Designing a nanobody against gamma-glutamylcyclotransferase

A leucine on one helix of the target offers a hydrophobic side chain in a neighbourhood of charged glutamates. The target is gamma-glutamylcyclotransferase from Planctomycetota, possibly a single domain of it, and the binder is a nanobody. All structures and binding effects described here come from computation, and none has been measured in a laboratory.

Target sequence: MKPLLAVYGLLRRGERLSGILRESRLLETTTLPGFDLYDLGDYPAAVPGTGGITVEVYELPGDSLLALLDEAEGVHEVPPLYRRERVGEWHLYLYARPLVGSPRIPSGDWLA

Starting nanobody: EVQLVESGGGLVQAGGSLRLSCVASGIILKNKVLAWYRQPPGNERDWVATIVRETPAYADSVKGRFTVSRDNAKNTLYLQMNSLEPEDTATYYCWDIENDIWGQGTLVTVSS

Structure prediction before any mutation:
């Protein structure tokens, strides 16, 4: 049916890319356990870990928006910038490059 | 000063085609996340299409009939509308999502 996407960075409400999700329905804001968040300066990076990250979960209007979001997240770059994974029912973009010296965001919340 | 100016609207019979243009000044559209929206008379703005680089996403109601594209040499975003239906009657707007800048719109009227 309609895809679900958990977002933690520039796609969140009020952030630079949030307009891509204008037609998507915000279902909830919650903490997703099992991930750590890092500050890359211009945008964050979530990777598997022992912490939690604050996510907004959106219902997308359809799969074509996922293809567009893959492009926006650099999924097809070589090497990929982000990789789209499933966590339960939710799609999530995980950072796919090395974290060289980037500081951890202890709160797990890009907006905090 | 950044401006987006739509043109190409007009009156067309059902089944016909139109190409809308959105010309930008004061900003380079290459690599921007851009969208077309439309506002039917007496209704809210509805999403039509979004493009990231060369990857588009479309609303179900226009998929297969409309094509979004850009011409970087002319700093212009296009919407090719084929097989027009009376339900496509609306004012069409372009939107630079990242800068949150809208054009003033161009009216498309599709008659039976």
């Amino acid at each position: 049916m309609k895809p679900l996407l958990a977002v933690y960075g520039l796609l969140r409400r009020g952030e630079r890319l949030s307009g891509i999700l204008r037609e998507s329905r915000l279902l909830e804001t919650t903490t997703l356990p099992g991930f750590d968040l890092y500050d890359l300066g211009d945008y964050p990076a979530a990777v598997p870990g022992t912490g939690g990250i604050t996510v907004e979960v959106y219902e997308l209007p359809g799969d074509s928006l996922l293809a567009l979001l893959d492009e926006a997240e650099g999924v097809h770059e070589v090497p990929p910038l982000y990789r789209r994974e499933r966590v339960g029912e939710w799609h999530l973009y995980l950072y796919a490059r090395p974290l060289v010296g980037s500081p951890r965001i202890p709160s797990g919340d890009w907006l905090a | 000063e950044v401006q987006l100016v739509e043109s190409g609207g007009g009156l067309v019979q059902a089944g016909g085609s139109l190409r809308l243009s959105c010309v930008a000044s004061g900003i380079i559209l290459k690599n921007k996340v851009l969208a077309w929206y439309r506002q039917p008379p007496g209704n809210e703005r509805d999403w039509v299409a979004t493009i990231v680089r060369e990857t588009p996403a479309y609303a179900d109601s226009v998929k297969g009939r409309f094509t979004v594209s850009r011409d970087n040499a002319k700093n212009t975003l296009y919407l090719q509308m084929n097989s027009l239906e009376p339900e496509d009657t609306a004012t069409y707007y372009c939107w630079d999502i990242e800068n949150d800048i809208w054009g003033q719109g161009t009216l498309v009227t599709v008659s039976s």

Residues are numbered sequentially along each chain, without an antibody numbering scheme. The leucine is the target's Leu68, and the binder's CDR2 lies against its helix, from Ser64 to Ala72. CDR1, CDR3 and two framework residues meet a second stretch of the target, from Arg16 to Glu23. Each candidate makes one replacement in the current lead, meaning the best design so far, and is compared with it.

1. The Ile97Leu variant is predicted to engage the target far less strongly than the current lead, here the starting design. In CDR3, Ile97 rests against the target's Gly19 and Ile20, whereas the leucine variant cannot be placed reliably on the target. The two residues are equally large and both hydrophobic, so the position of the branch may be what matters.

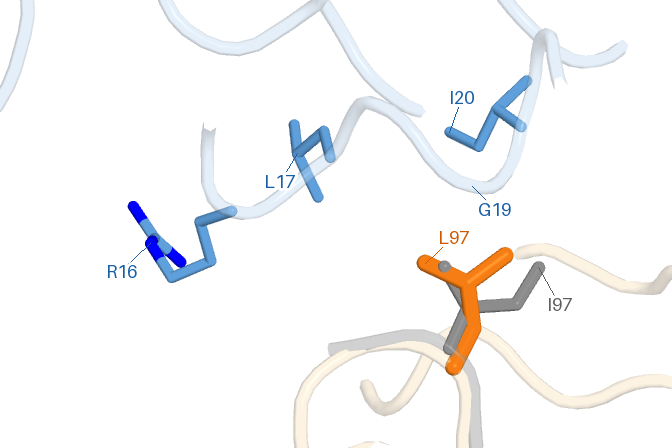
Ile97Leu near the target's Arg16, Leu17, Gly19 and Ile20, with the old side chain gray, the new one orange and target residues blue. The close-ups each come from a single predicted structure, whose polar contacts are dashed; the description keeps to bonds found in a majority of the models.

2. Thr55Asp against the current lead: a large advantage to the lead in predicted binding. Thr55, in CDR2, touches the target's Glu71, and with aspartate no dependable complex emerges. A likely reason is repulsion between two neighbouring carboxylates.

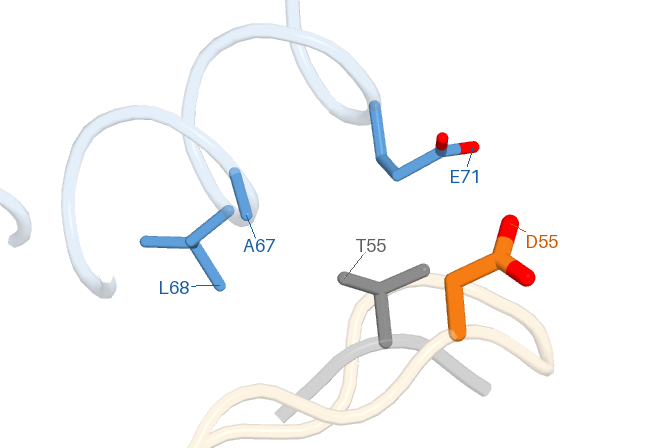
Thr55Asp beside the target's Ala67, Leu68 and Glu71.

3. With Thr50Asn in place, modelled binding is much worse than for the current lead. Thr50 of CDR2 lies against the target's Leu68, while the variant's position on the target is uncertain. Asparagine substitutes a polar amide for threonine's methyl and hydroxyl groups, which may suit a leucine neighbour poorly.

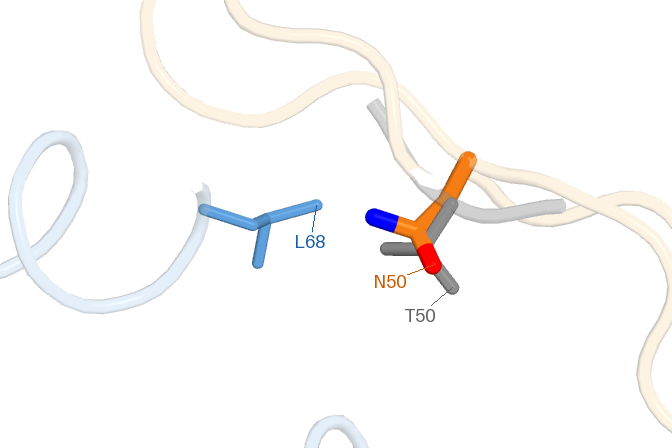
Thr50Asn and the target's Leu68, with the variant laid onto the earlier design's pose.

4. After Tyr58Leu, binding is expected to stay about level with the current lead, which is kept. This CDR2 tyrosine only grazes the target's Ser64, and leucine makes no consistent contact. The ring apparently contributes little.

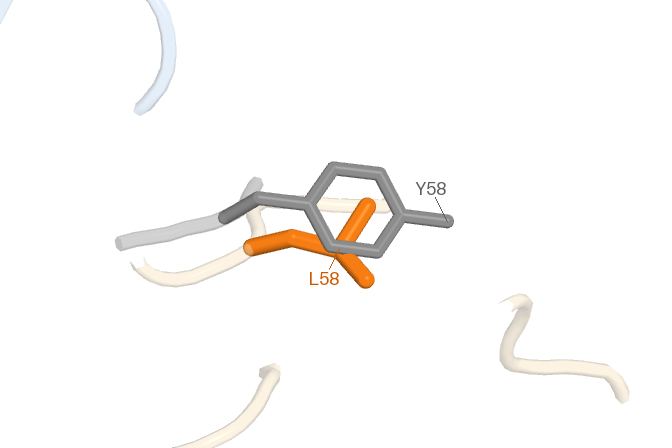
Tyr58Leu, with no target residue close enough to be drawn.

5. The Val52Thr variant is predicted to bind much less strongly than the current lead. Val52 in CDR2 nestles against the target's Leu68, Glu71 and Ala72, but the threonine variant finds no convincing binding arrangement. Threonine keeps valine's shape while exchanging a methyl for a hydroxyl, which suggests that this spot needs a nonpolar side chain.

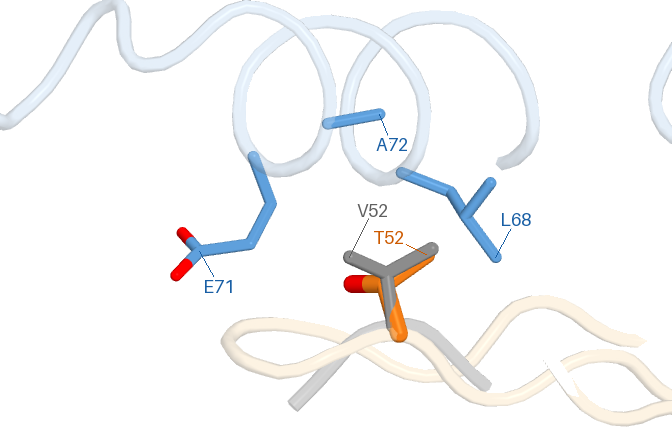
Val52Thr near the target's Leu68, Glu71 and Ala72, with the variant laid onto the earlier design's pose.

6. Thr55Val against the current lead: advantage to the variant in predicted binding. Threonine touches only the target's Glu71, while valine keeps that contact and adds Leu68. The methyl that replaces the hydroxyl plausibly extends the hydrophobic surface around the leucine, which aspartate could not do. Val55 is carried forward in the new lead.

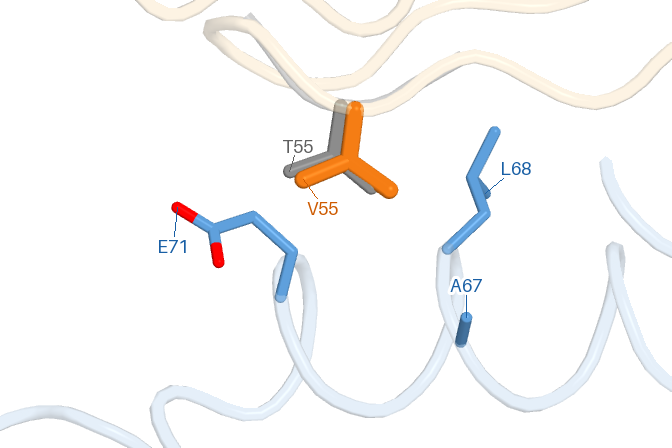
Thr55Val beside the target's Ala67, Leu68 and Glu71.

7. With Ala57Val in place, the target is engaged far worse in the model than by the current lead. Ala57 of CDR2 fits against the target's Ser64, Leu65 and Leu68, and the valine variant has no trustworthy placement. Two extra methyl groups may be too much for a position so close to the helix.

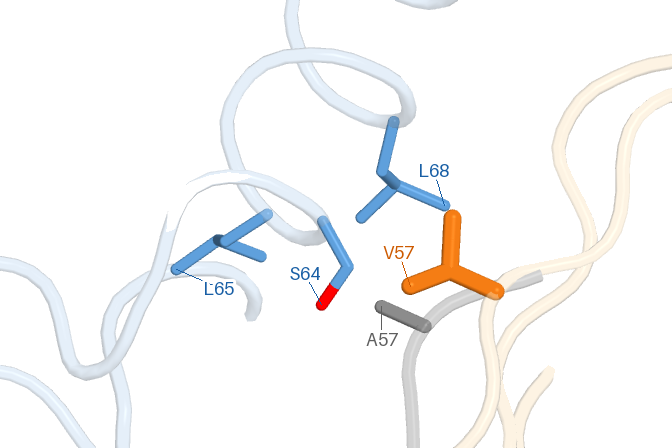
Ala57Val among the target's Ser64, Leu65 and Leu68.

8. After Thr50Val, binding is expected to fall steeply relative to the current lead. Valine still touches the target's Leu68, as threonine does, but the whole binder shifts. Its Asp46 gains a hydrogen bond to Ser64, its Trp47 reaches Leu68, and its Ala57 reaches Glu71. Meanwhile the binder's Val33 leaves Ile20, and its Tyr37 loses both the contact with Arg22 and the hydrogen bond to Glu23. Since asparagine also fares badly, position 50 may need threonine's shape and hydroxyl together, though the contacts reveal no role for the hydroxyl.

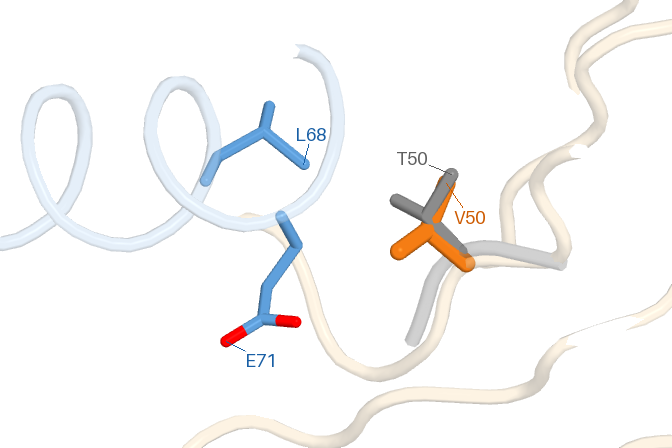
Thr50Val near the target's Leu68 and Glu71, with the old binder laid onto the new pose.

9. The Val55Pro variant is predicted to hold the target far more weakly than the current lead. Valine bridges the target's Leu68 and Glu71, whereas proline leaves the complex poorly defined. Proline is also nonpolar, but it restricts the backbone and removes an amide hydrogen, so it may distort CDR2.

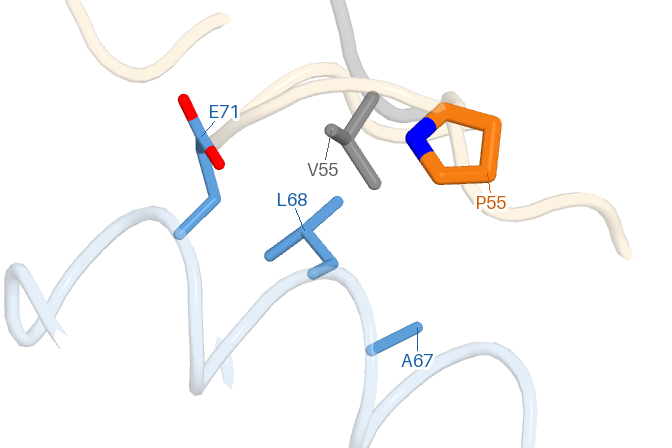
Val55Pro near the target's Ala67, Leu68 and Glu71, with the variant laid onto the earlier design's pose.

10. Val52Phe against the current lead: computed binding favors the variant. Phenylalanine meets the same target residues as valine, namely Leu68, Glu71 and Ala72. Elsewhere, the binder's Trp47 gains a contact with Pro61, and its Arg53 loses a hydrogen bond to the backbone of Glu71. The broad ring probably covers the patch more fully, consistent with the nonpolar preference suggested by Val52Thr. Phe52 joins Val55 in the new lead.

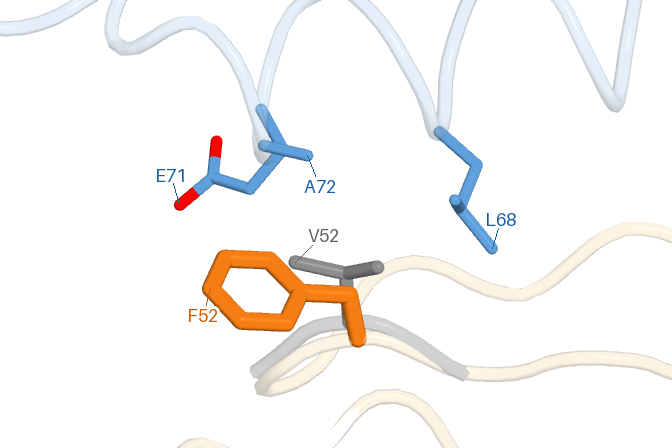
Val52Phe against the target's Leu68, Glu71 and Ala72.

11. With Pro56Ala in place, modelled binding is about as good as for the current lead, so proline stays. Either residue at this CDR2 position only brushes the target's Ser64 and Leu68. Neither the proline ring nor its rigidity seems essential here.

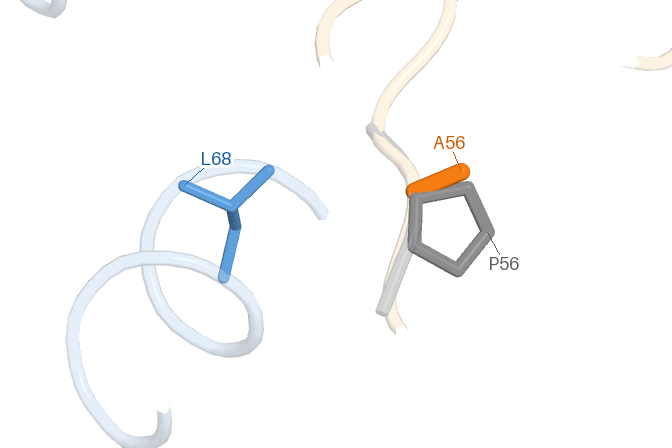
Pro56Ala near the target's Leu68.

12. After Ile97Thr, binding is expected to decrease relative to the current lead. Isoleucine touches the target's Gly19 and Ile20, while the shorter, more polar threonine keeps only Gly19. The lost hydrophobic contact probably accounts for the decline. Threonine shares isoleucine's branch next to the backbone, which may be why it retains a defined complex where leucine does not, although the two are tried in different leads.

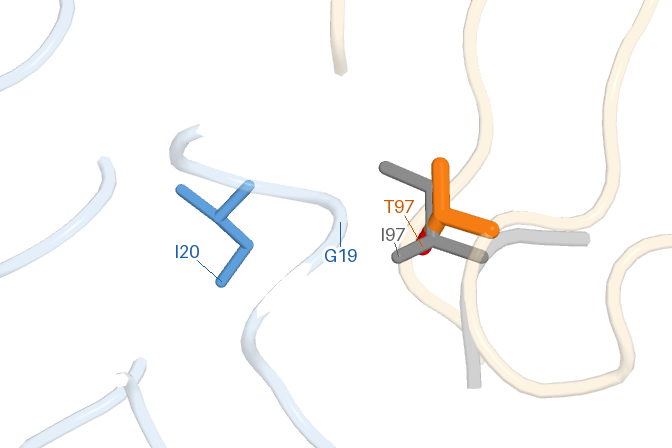
Ile97Thr beside the target's Gly19 and Ile20.

13. The Ala57His variant is predicted to engage the target much less strongly than the current lead. Alanine's snug fit against the target's Ser64, Leu65 and Leu68 gives way to an uncertain arrangement. As with valine, crowding is a likely cause.

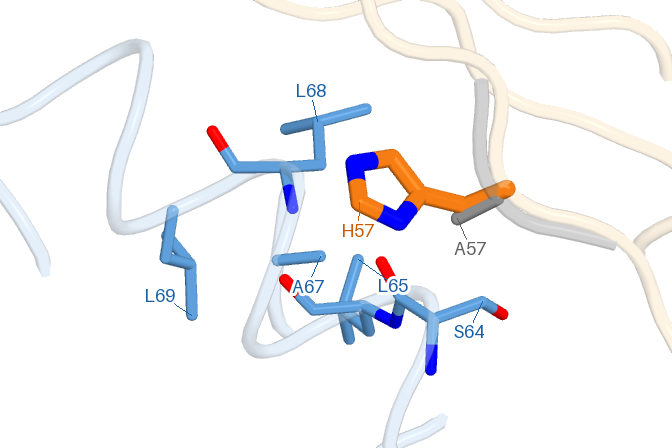
Ala57His near the target's Ser64, Leu65, Ala67, Leu68 and Leu69, with the variant laid onto the earlier design's pose.

14. Ala57Leu against the current lead: a wide advantage to the lead in predicted binding. Leucine might seem a good partner for the target's Leu65 and Leu68, both of which alanine touches, yet the variant cannot be positioned with any certainty. Valine, histidine and leucine differ in shape and polarity but are all larger than alanine, which points to size as the limit.

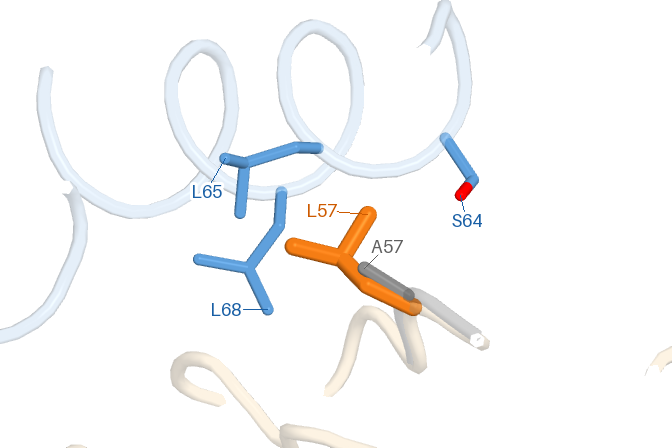
Ala57Leu near the target's Ser64, Leu65 and Leu68, with the variant laid onto the earlier design's pose.

15. With Val33Ile in place, the target is predicted to be engaged about as well as by the current lead, and valine is retained. Both side chains reach from CDR1 to the target's Ile20. The additional carbon seems to fit without finding a new partner.

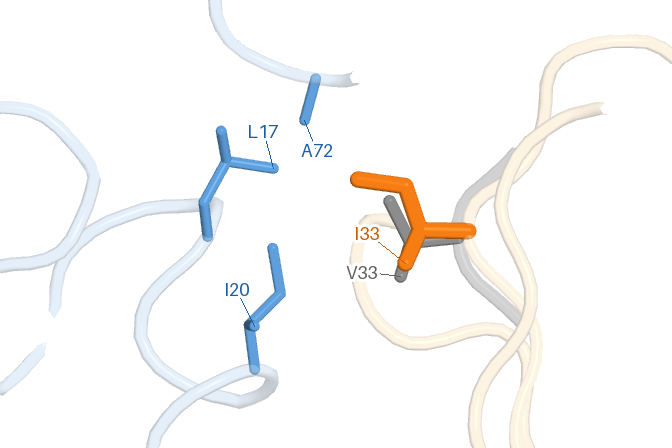
Val33Ile near the target's Leu17, Ile20 and Ala72.

16. After Tyr58Asn, binding is expected to remain roughly level with the current lead, which is unchanged. In this lead, the backbone of Tyr58 forms a hydrogen bond to the target's Ser64, while asparagine makes only a glancing contact. Together with Tyr58Leu, this suggests that little depends on either the side chain or that bond.

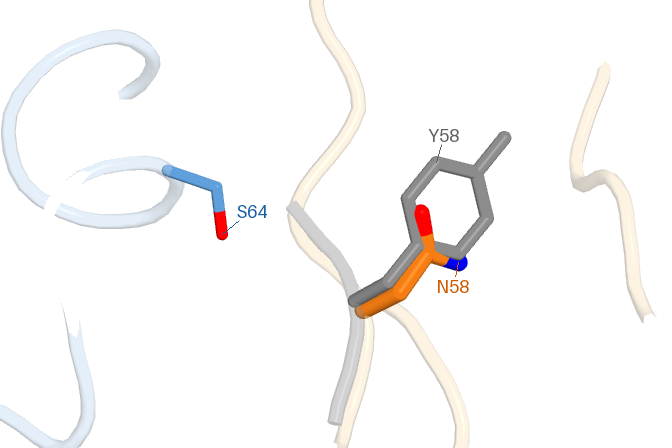
Tyr58Asn beside the target's Ser64.

The best design overall carries Thr55Val and Val52Phe. It is predicted to bind far better than the starting nanobody, and its interface is modelled with confidence.

Final nanobody: EVQLVESGGGLVQAGGSLRLSCVASGIILKNKVLAWYRQPPGNERDWVATIFREVPAYADSVKGRFTVSRDNAKNTLYLQMNSLEPEDTATYYCWDIENDIWGQGTLVTVSS

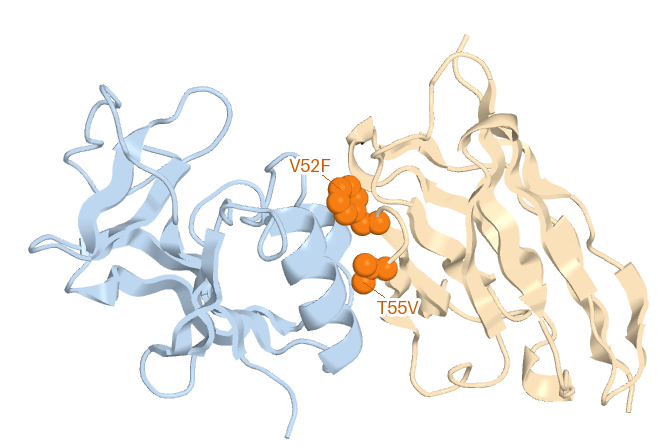
The whole final complex, with the target pale blue, the binder pale orange and the side chains that differ from the start as orange spheres.

The predictions favor a binder that surrounds the target's Leu68 with closely fitted, mostly nonpolar side chains from CDR2. Position 52 does best with a large hydrophobic ring over Leu68, Glu71 and Ala72. Position 55 does best with valine, which in the final model also reaches Ala67. Position 57 needs to stay as small as alanine, and position 50 prefers threonine. On the second stretch of the target, Ile20 is well served by isoleucine at binder position 97 and by valine or isoleucine at 33.

Other contacts persist in the final model, though no replacement tests them. The binder's Arg53 and Glu98 form salt bridges with the target's Glu71 and Arg16 respectively, and its Tyr37 forms a hydrogen bond to Glu23. The binder's Trp47 lies against Glu23 and Pro61, and its Trp95 against Gly19 and Arg22.

Binder positions 56 and 58 tolerate the changes tried. The predictions argue against added bulk at 57, a polar side chain at 52, and a negative charge or proline at 55. They also caution against seemingly conservative exchanges at 50 and 97.